Client: My target is the bacterial citrate lyase acyl carrier protein: MELKKPAAAGTMESSDVMVTMCPNPGGGIQIELDSDVKAIFGRAIERTARDVLEEFGVKDALVRMVDKGALDFTIRARVQCAICRSAEVRYDWAKEDPCDRI

My starting binder is an antibody Fv: VH: QVQLVQSGAEVKKPGASVKVSCKGSGYTFTDYQMHWVRQAPGQRLEWIGEINPKNGGTKYNQKFKGRVTLTVDISASTAYMELSSLRSEDTAVYYCARLDFVRRLDIWGQGTLVTVSS VL: DVVMTQSPLSLPVTPGEPASISCRSSQSVRFMPGFDYLNWYLQKPGQSPQLLIYGASWRESGVPDRFSGSGSGTDFTLKISRVEAEDVGVYYCMQAYKTPFTFGQGTKVEIK

The two are predicted to dock like this:
Amino acid sequence: MELKKPAAAGTMESSDVMVTMCPNPGGGIQIELDSDVKAIFGRAIERTARDVLEEFGVKDALVRMVDKGALDFTIRARVQCAICRSAEVRYDWAKEDPCDRI
Amino acid sequence: QVQLVQSGAEVKKPGASVKVSCKGSGYTFTDYQMHWVRQAPGQRLEWIGEINPKNGGTKYNQKFKGRVTLTVDISASTAYMELSSLRSEDTAVYYCARLDFVRRLDIWGQGTLVTVSS
Amino acid sequence: DVVMTQSPLSLPVTPGEPASISCRSSQSVRFMPGFDYLNWYLQKPGQSPQLLIYGASWRESGVPDRFSGSGSGTDFTLKISRVEAEDVGVYYCMQAYKTPFTFGQGTKVEIK
């Protein structure tokens, strides 16, 4: 899956993560993390983000994450939404809007 | 077919208030912040403030300190800007515009001319 | 406040020729590599502003490819590779890095 334009999902509010994503042709996946819990959970947050990118088949992306204590499922949801927005694809969400809603 | 439609032009006296409406259609109103920008004749665009329709949270340009109130009516998909204690220098076209997560004001209302004269 | 400074303020052009507009911010508006919170708008006579470029270099959908943006940090440029009669109006840069969002003075592009 190829990213086509900049996109973002989430907020900087408590228990959320803001994920911003840009195309990076030929540059691989580059993640910049700013997190209140980076020292303890930073590697886990980045692994979760990389796992979602791999699941969607994204090989190249510039990603910035601003985490305010988001749970793992919230991180996955925000990364998924940012991918779909950036790649201009629709995703069939069975129960939850991953972007920045309930 | 995404659009923002604003209320009509207004003529006011100094010291009065004005309330401009901005109705969004063709999109989910609560997914985007609403921003307000004005342009006095011959002047640059000037940011007034923002409102998050999801929670009613606001930020204001301190230049307007205490004179601006932004509100929303979610059920009507409508944002409002009220400017009080009007002065002649408040004569301007007032725009609403929506902001997305990459911070672009991608859709603008048609503008509302507010004229303040004695 | 972030001060945005445009040059030139007036730009008479001959149709078919290129045009270039500079925008400088008083502080960096960079968010991440490849994305600055710097947008370009065109206000045609009697119309609302319309978005041309966002993130310093990303063209909005429906904007002709003769428009391109470049720069990063504090120095930005909008280029029109071949000016057309429909391109007349006032061009504004805007920073969306921090509130209050601020605009440049505008560059009036007109056919000479």

Where do they meet?

Consultant: Every structure and outcome here is computed, and none rests on a measurement. Binder residues carry H: or L: for the heavy or light chain, target residues have no prefix, and numbering is sequential along each chain.

In CDR-L1, L:F31, L:M32 and L:P33 cover a strand surface that includes T20, C22, L62 and R64. L:F35, L:Y54, L:W58 and H:V102 gather around the loop residue P6. H:F101 rests against A8 and R85, and H:K54 hydrogen-bonds to the backbone of D100.

Client: In the first round, does L:F31Y tighten or loosen the complex?

Consultant: It tightens the modelled complex and becomes the running best. Like phenylalanine, tyrosine lies against T20 and R64 and makes a backbone hydrogen bond to R64. It also reaches M12, so its extra length and polar tip may suit this partly polar surface.

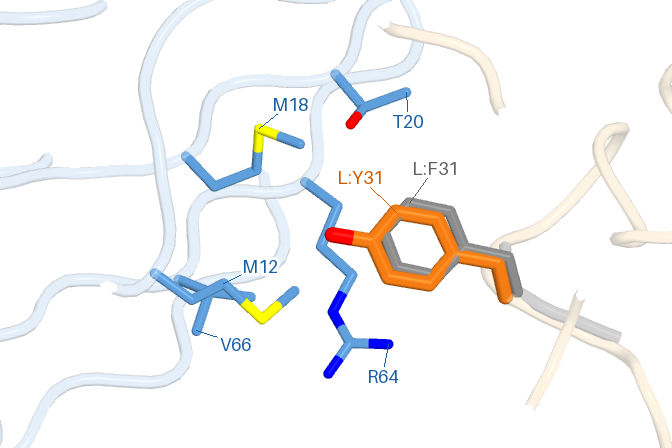
L:F31Y beside M12, T20 and R64, with the old side chain gray, the new one orange and target residues blue. Dashes in these pictures mark polar contacts in a single prediction; the text goes by what most predictions agree on, which may be fewer bonds.

Client: Does L:W58V strengthen binding?

Consultant: No, predicted binding gets far weaker, and the replacement is dropped. The CDR-L2 tryptophan spans P6 and P23, whereas the valine variant cannot be placed reliably on the target. Proline rings stack well against aromatic faces, which a small branched side chain cannot supply.

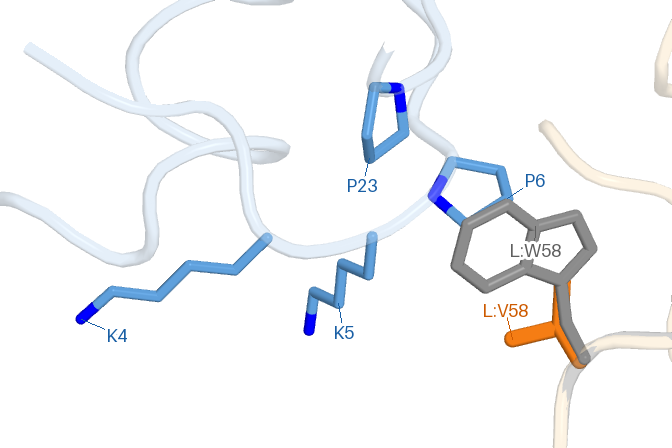
L:W58V laid onto the earlier design's pose, near K5, P6 and P23.

Client: Does H:K54Y/L:Y31F make the association less stable?

Consultant: Yes, it is predicted to be less stable, so the running best stands. In CDR-H2, H:K54 only grazes D100, R101 and I102, while tyrosine settles against R101. The restored L:F31 trades M12 for M18 and V66. Undoing the earlier gain may explain the decline, but this round cannot separate the two replacements.

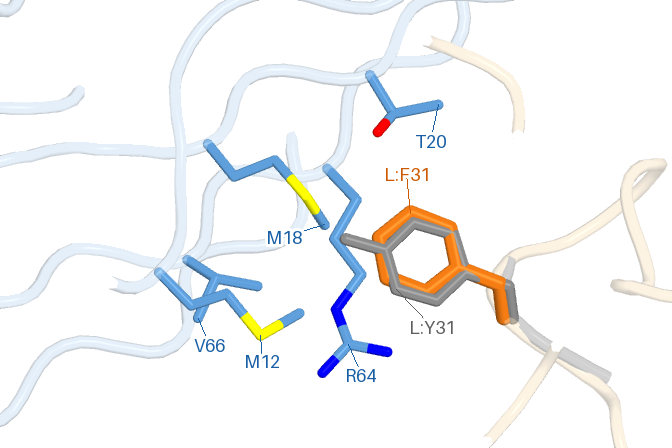
L:Y31F among M12, M18, T20, R64 and V66.

Client: Does H:F101E compromise recognition of the target?

Consultant: No, predicted recognition improves, and H:F101E joins the running best. The CDR-H3 phenylalanine lies against A7, A8 and R85. Glutamate keeps the A8 contact and forms salt bridges with R85 and R101 of the target. A negative charge probably suits these arginines better than a neutral ring does.

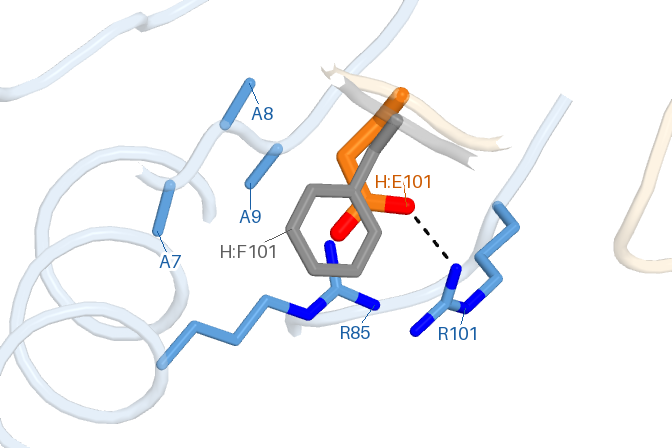
H:F101E with A8, R85 and R101.

Client: Does L:Y31L tighten or loosen the complex?

Consultant: Neither; the modelled complex is about as tight, and tyrosine stays. Leucine preserves the contacts with T20 and R64 and the backbone hydrogen bond, so a ring seems unnecessary. By now tyrosine itself no longer rests on M12. With leucine, neighboring L:R30 gains a salt bridge to E32 but also approaches the positive R64, effects that may cancel.

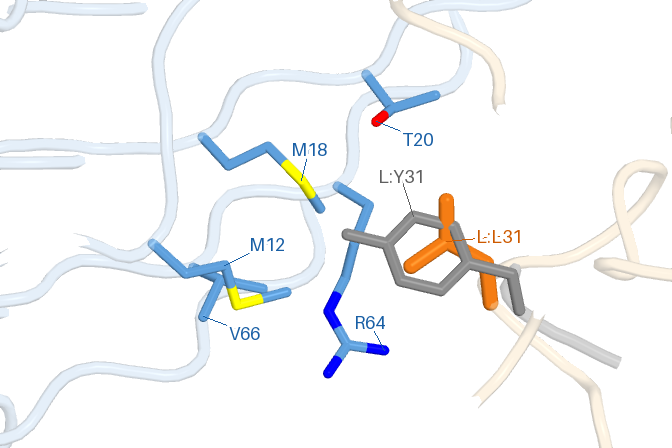
L:Y31L beside M12, T20 and R64.

Client: Does H:K54N strengthen binding?

Consultant: No, computed binding stays about the same, and lysine is kept. In the running best it forms a salt bridge with D100, while asparagine makes no lasting contact. The bridge appears to be worth little, as is common when water competes for the charges.

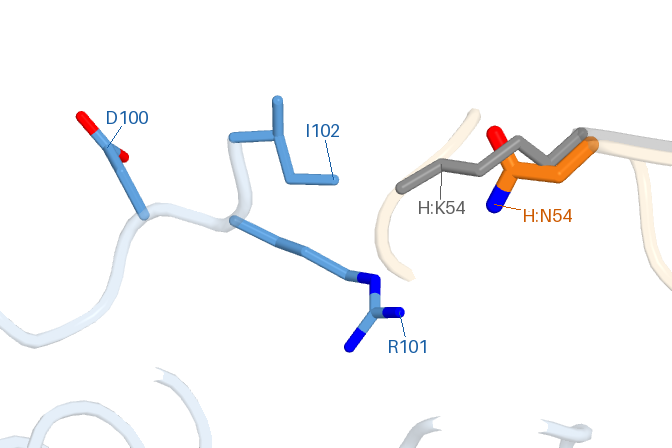
H:K54N near D100, R101 and I102.

Client: Does H:T30M/L:M32E destabilize the association?

Consultant: Yes, predicted stability falls sharply, and the pair is discarded. H:T30 in CDR-H1 has no regular partner, but L:M32 nestles among T20, C22, L62, V63 and R64. The variant has no dependable bound arrangement. Putting a charge into that largely nonpolar contact is the likelier cause, though neither replacement is tested alone.

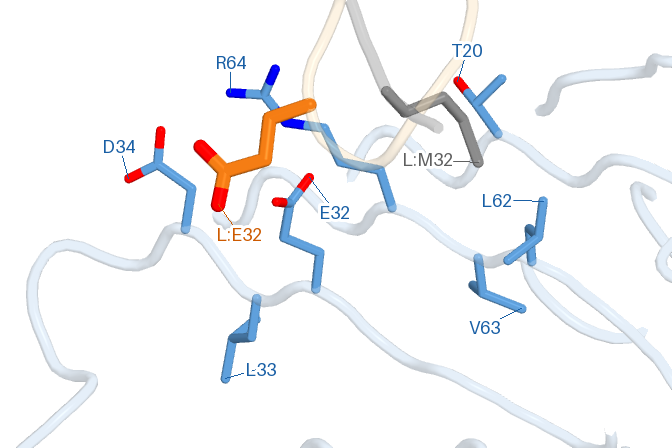
L:M32E laid onto the earlier design's pose, near T20, L62, V63 and R64.

Client: Does L:F35L/L:Y97M compromise recognition?

Consultant: No, recognition improves in the model, and both are carried forward. L:L35 in CDR-L1 touches P6 and C22 just as phenylalanine does, and neither residue at CDR-L3 position L:97 holds a steady contact. Elsewhere, H:V102 gains contact with P6. The fit around that proline may shift, but the contacts do not show which replacement helps.

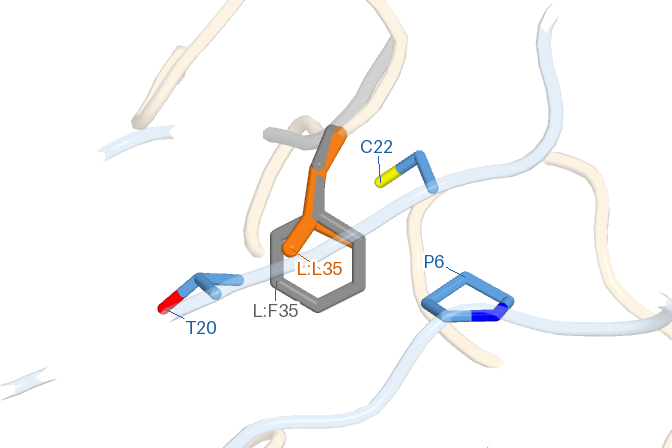
L:F35L with P6, T20 and C22.

Client: Does H:Y32Q/L:G34S tighten or loosen the complex?

Consultant: Neither, by prediction, so the running best is unchanged. In CDR-H1, H:Y32 leans on R101, whereas glutamine merely brushes I102. At L:34, serine skims C22 and L62 as glycine does, suggesting that a small side chain fits.

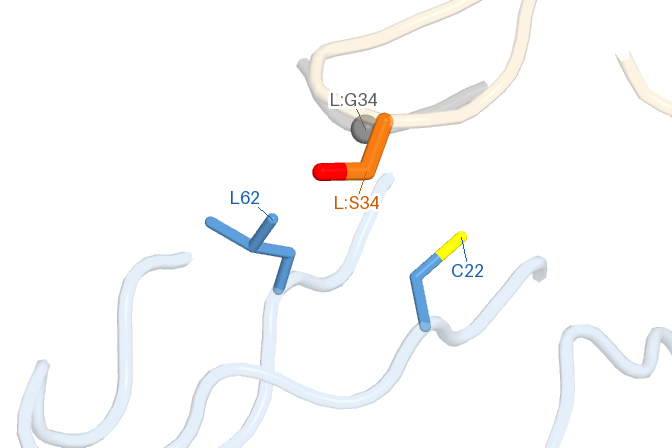
L:G34S beside C22 and L62.

Client: Does H:K54R strengthen binding?

Consultant: No, expected binding is about the same, and lysine remains. Arginine keeps both the positive charge and the salt bridge with D100, so the chemistry hardly changes.

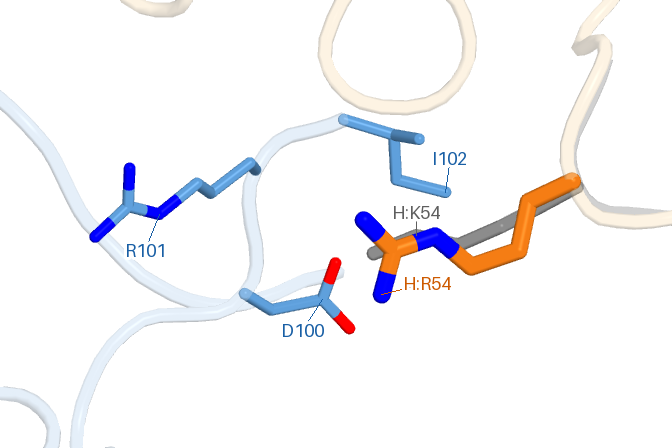
H:K54R near D100, R101 and I102.

Client: Does H:E101F/L:G34W make the association less stable?

Consultant: Yes, the modelled association is far less stable, and neither is kept. Phenylalanine at H:101 touches A8 and R85 but gives up the salt bridge to R101. Tryptophan at L:34 spreads across T20 to C22 and L62 to R64, where glycine makes only glancing contact. Meanwhile L:M32 loses T20 and C22, and L:Y31 loses its backbone hydrogen bond. The large ring seems to displace its neighbors, though losing the glutamate may also contribute.

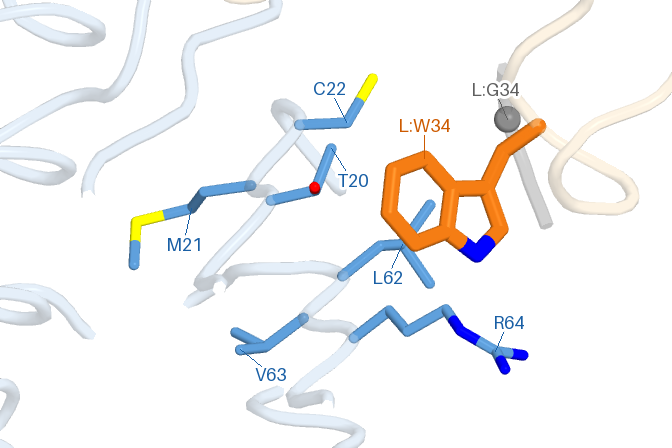
L:G34W with T20, C22, L62 and R64.

Client: Does H:D31E compromise recognition?

Consultant: No, predicted recognition is essentially unaffected, and aspartate stays. This CDR-H1 residue scarcely reaches R101. The longer glutamate comes near the similarly charged D100, with no evident cost.

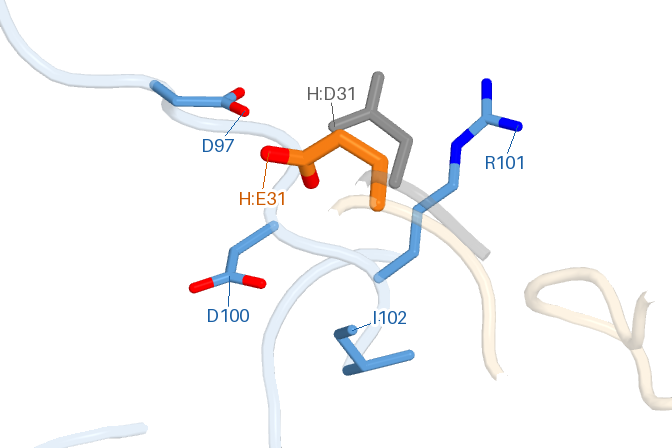
H:D31E near D97, D100 and R101.

Client: Does H:E101A/L:P33N tighten or loosen the complex?

Consultant: It greatly loosens the computed complex, so the running best holds. H:E101 touches A8 and pairs with R101, and L:P33 rests on L62, but the variant's placement is too uncertain to assign contacts. Alanine removes the charge, and asparagine may relax a loop that proline stiffens. Either or both could be responsible.

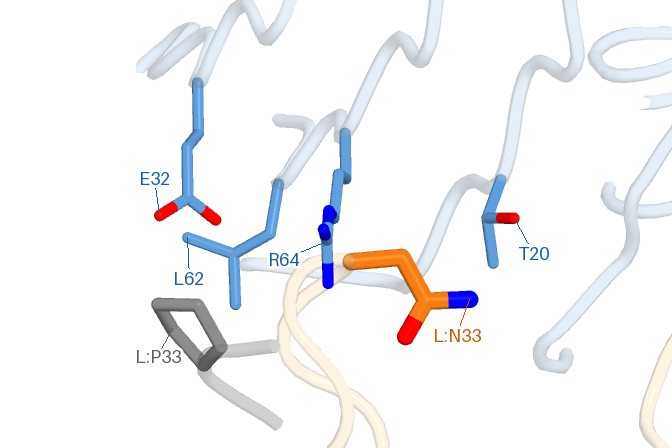
L:P33N laid onto the earlier design's pose, near E32, L62 and R64.

Client: Does H:N52E strengthen binding?

Consultant: No, predicted binding hardly moves, and the replacement is left out. The CDR-H2 asparagine only just meets I102, and glutamate finds no steady partner. L:W58 picks up a contact with K4, without apparent benefit.

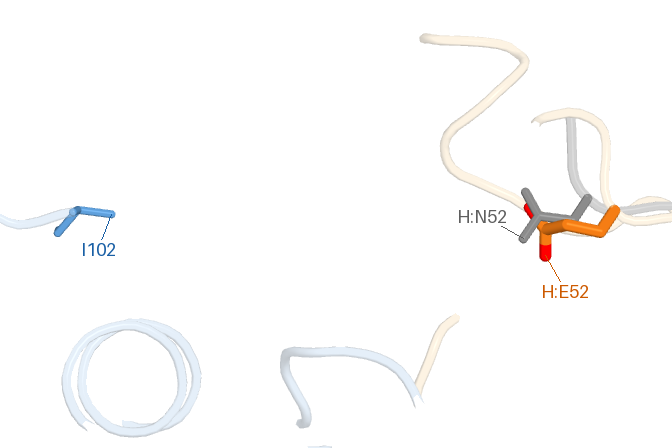
H:N52E beside I102.

Client: Does L:W58T destabilize the association?

Consultant: Yes, computed stability falls, so tryptophan stays. It covers K5, P6 and P23, while threonine reaches only P6. H:V102 and the framework residue L:Y54 also lose P6, and an added salt bridge from H:E101 to R85 does not make up the difference. As with valine, the likely problem is the missing broad ring.

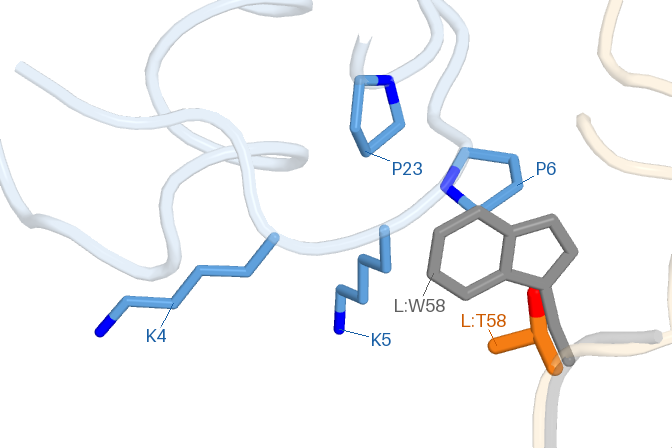
L:W58T with K5, P6 and P23.

Client: Does H:Q33E compromise recognition?

Consultant: No, modelled recognition is about the same, and the running best stands. The CDR-H1 glutamine lies against I102, while glutamate has no persistent contact, so that interaction seems dispensable.

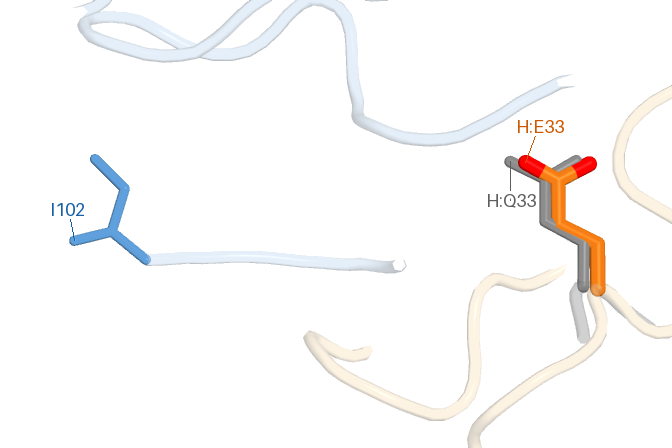
H:Q33E beside I102.

Client: Which design comes out best overall?

Consultant: The one carrying H:F101E/L:F31Y/L:F35L/L:Y97M, which is predicted to bind far better than the start and has a confidently modelled interface.

Its sequence is: VH: QVQLVQSGAEVKKPGASVKVSCKGSGYTFTDYQMHWVRQAPGQRLEWIGEINPKNGGTKYNQKFKGRVTLTVDISASTAYMELSSLRSEDTAVYYCARLDEVRRLDIWGQGTLVTVSS VL: DVVMTQSPLSLPVTPGEPASISCRSSQSVRYMPGLDYLNWYLQKPGQSPQLLIYGASWRESGVPDRFSGSGSGTDFTLKISRVEAEDVGVYYCMQAMKTPFTFGQGTKVEIK

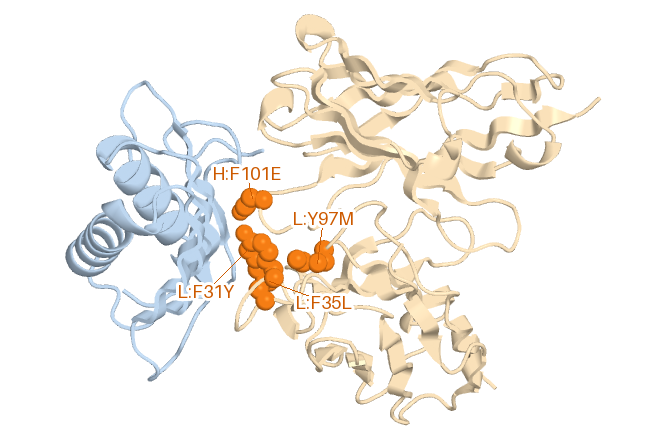
The whole final complex, with the target pale blue, the binder pale orange and the side chains that differ from the start as orange spheres.

Client: What does this target want from a binder?

Consultant: The predictions favor three contact areas. Around P6 and P23, they favor a broad aromatic side chain at L:58, supported by L:Y54, H:V102 and a nonpolar residue at L:35, where leucine's benefit is seen only together with L:M97. On the strands bearing T20 and R64, they favor tyrosine or leucine at L:31 with its backbone hydrogen bond intact, followed by L:M32, L:P33 and a small residue at L:34. Near R85 and R101, they favor glutamate at H:101.

The clearest thing to avoid is a small side chain at L:58. A charge at L:32, bulk at L:34 and loss of the proline at L:33 also look risky, though that evidence comes from paired replacements. The CDR-H1 and CDR-H2 contacts with D100 to I102 tolerate several changes, with little predicted gain or loss.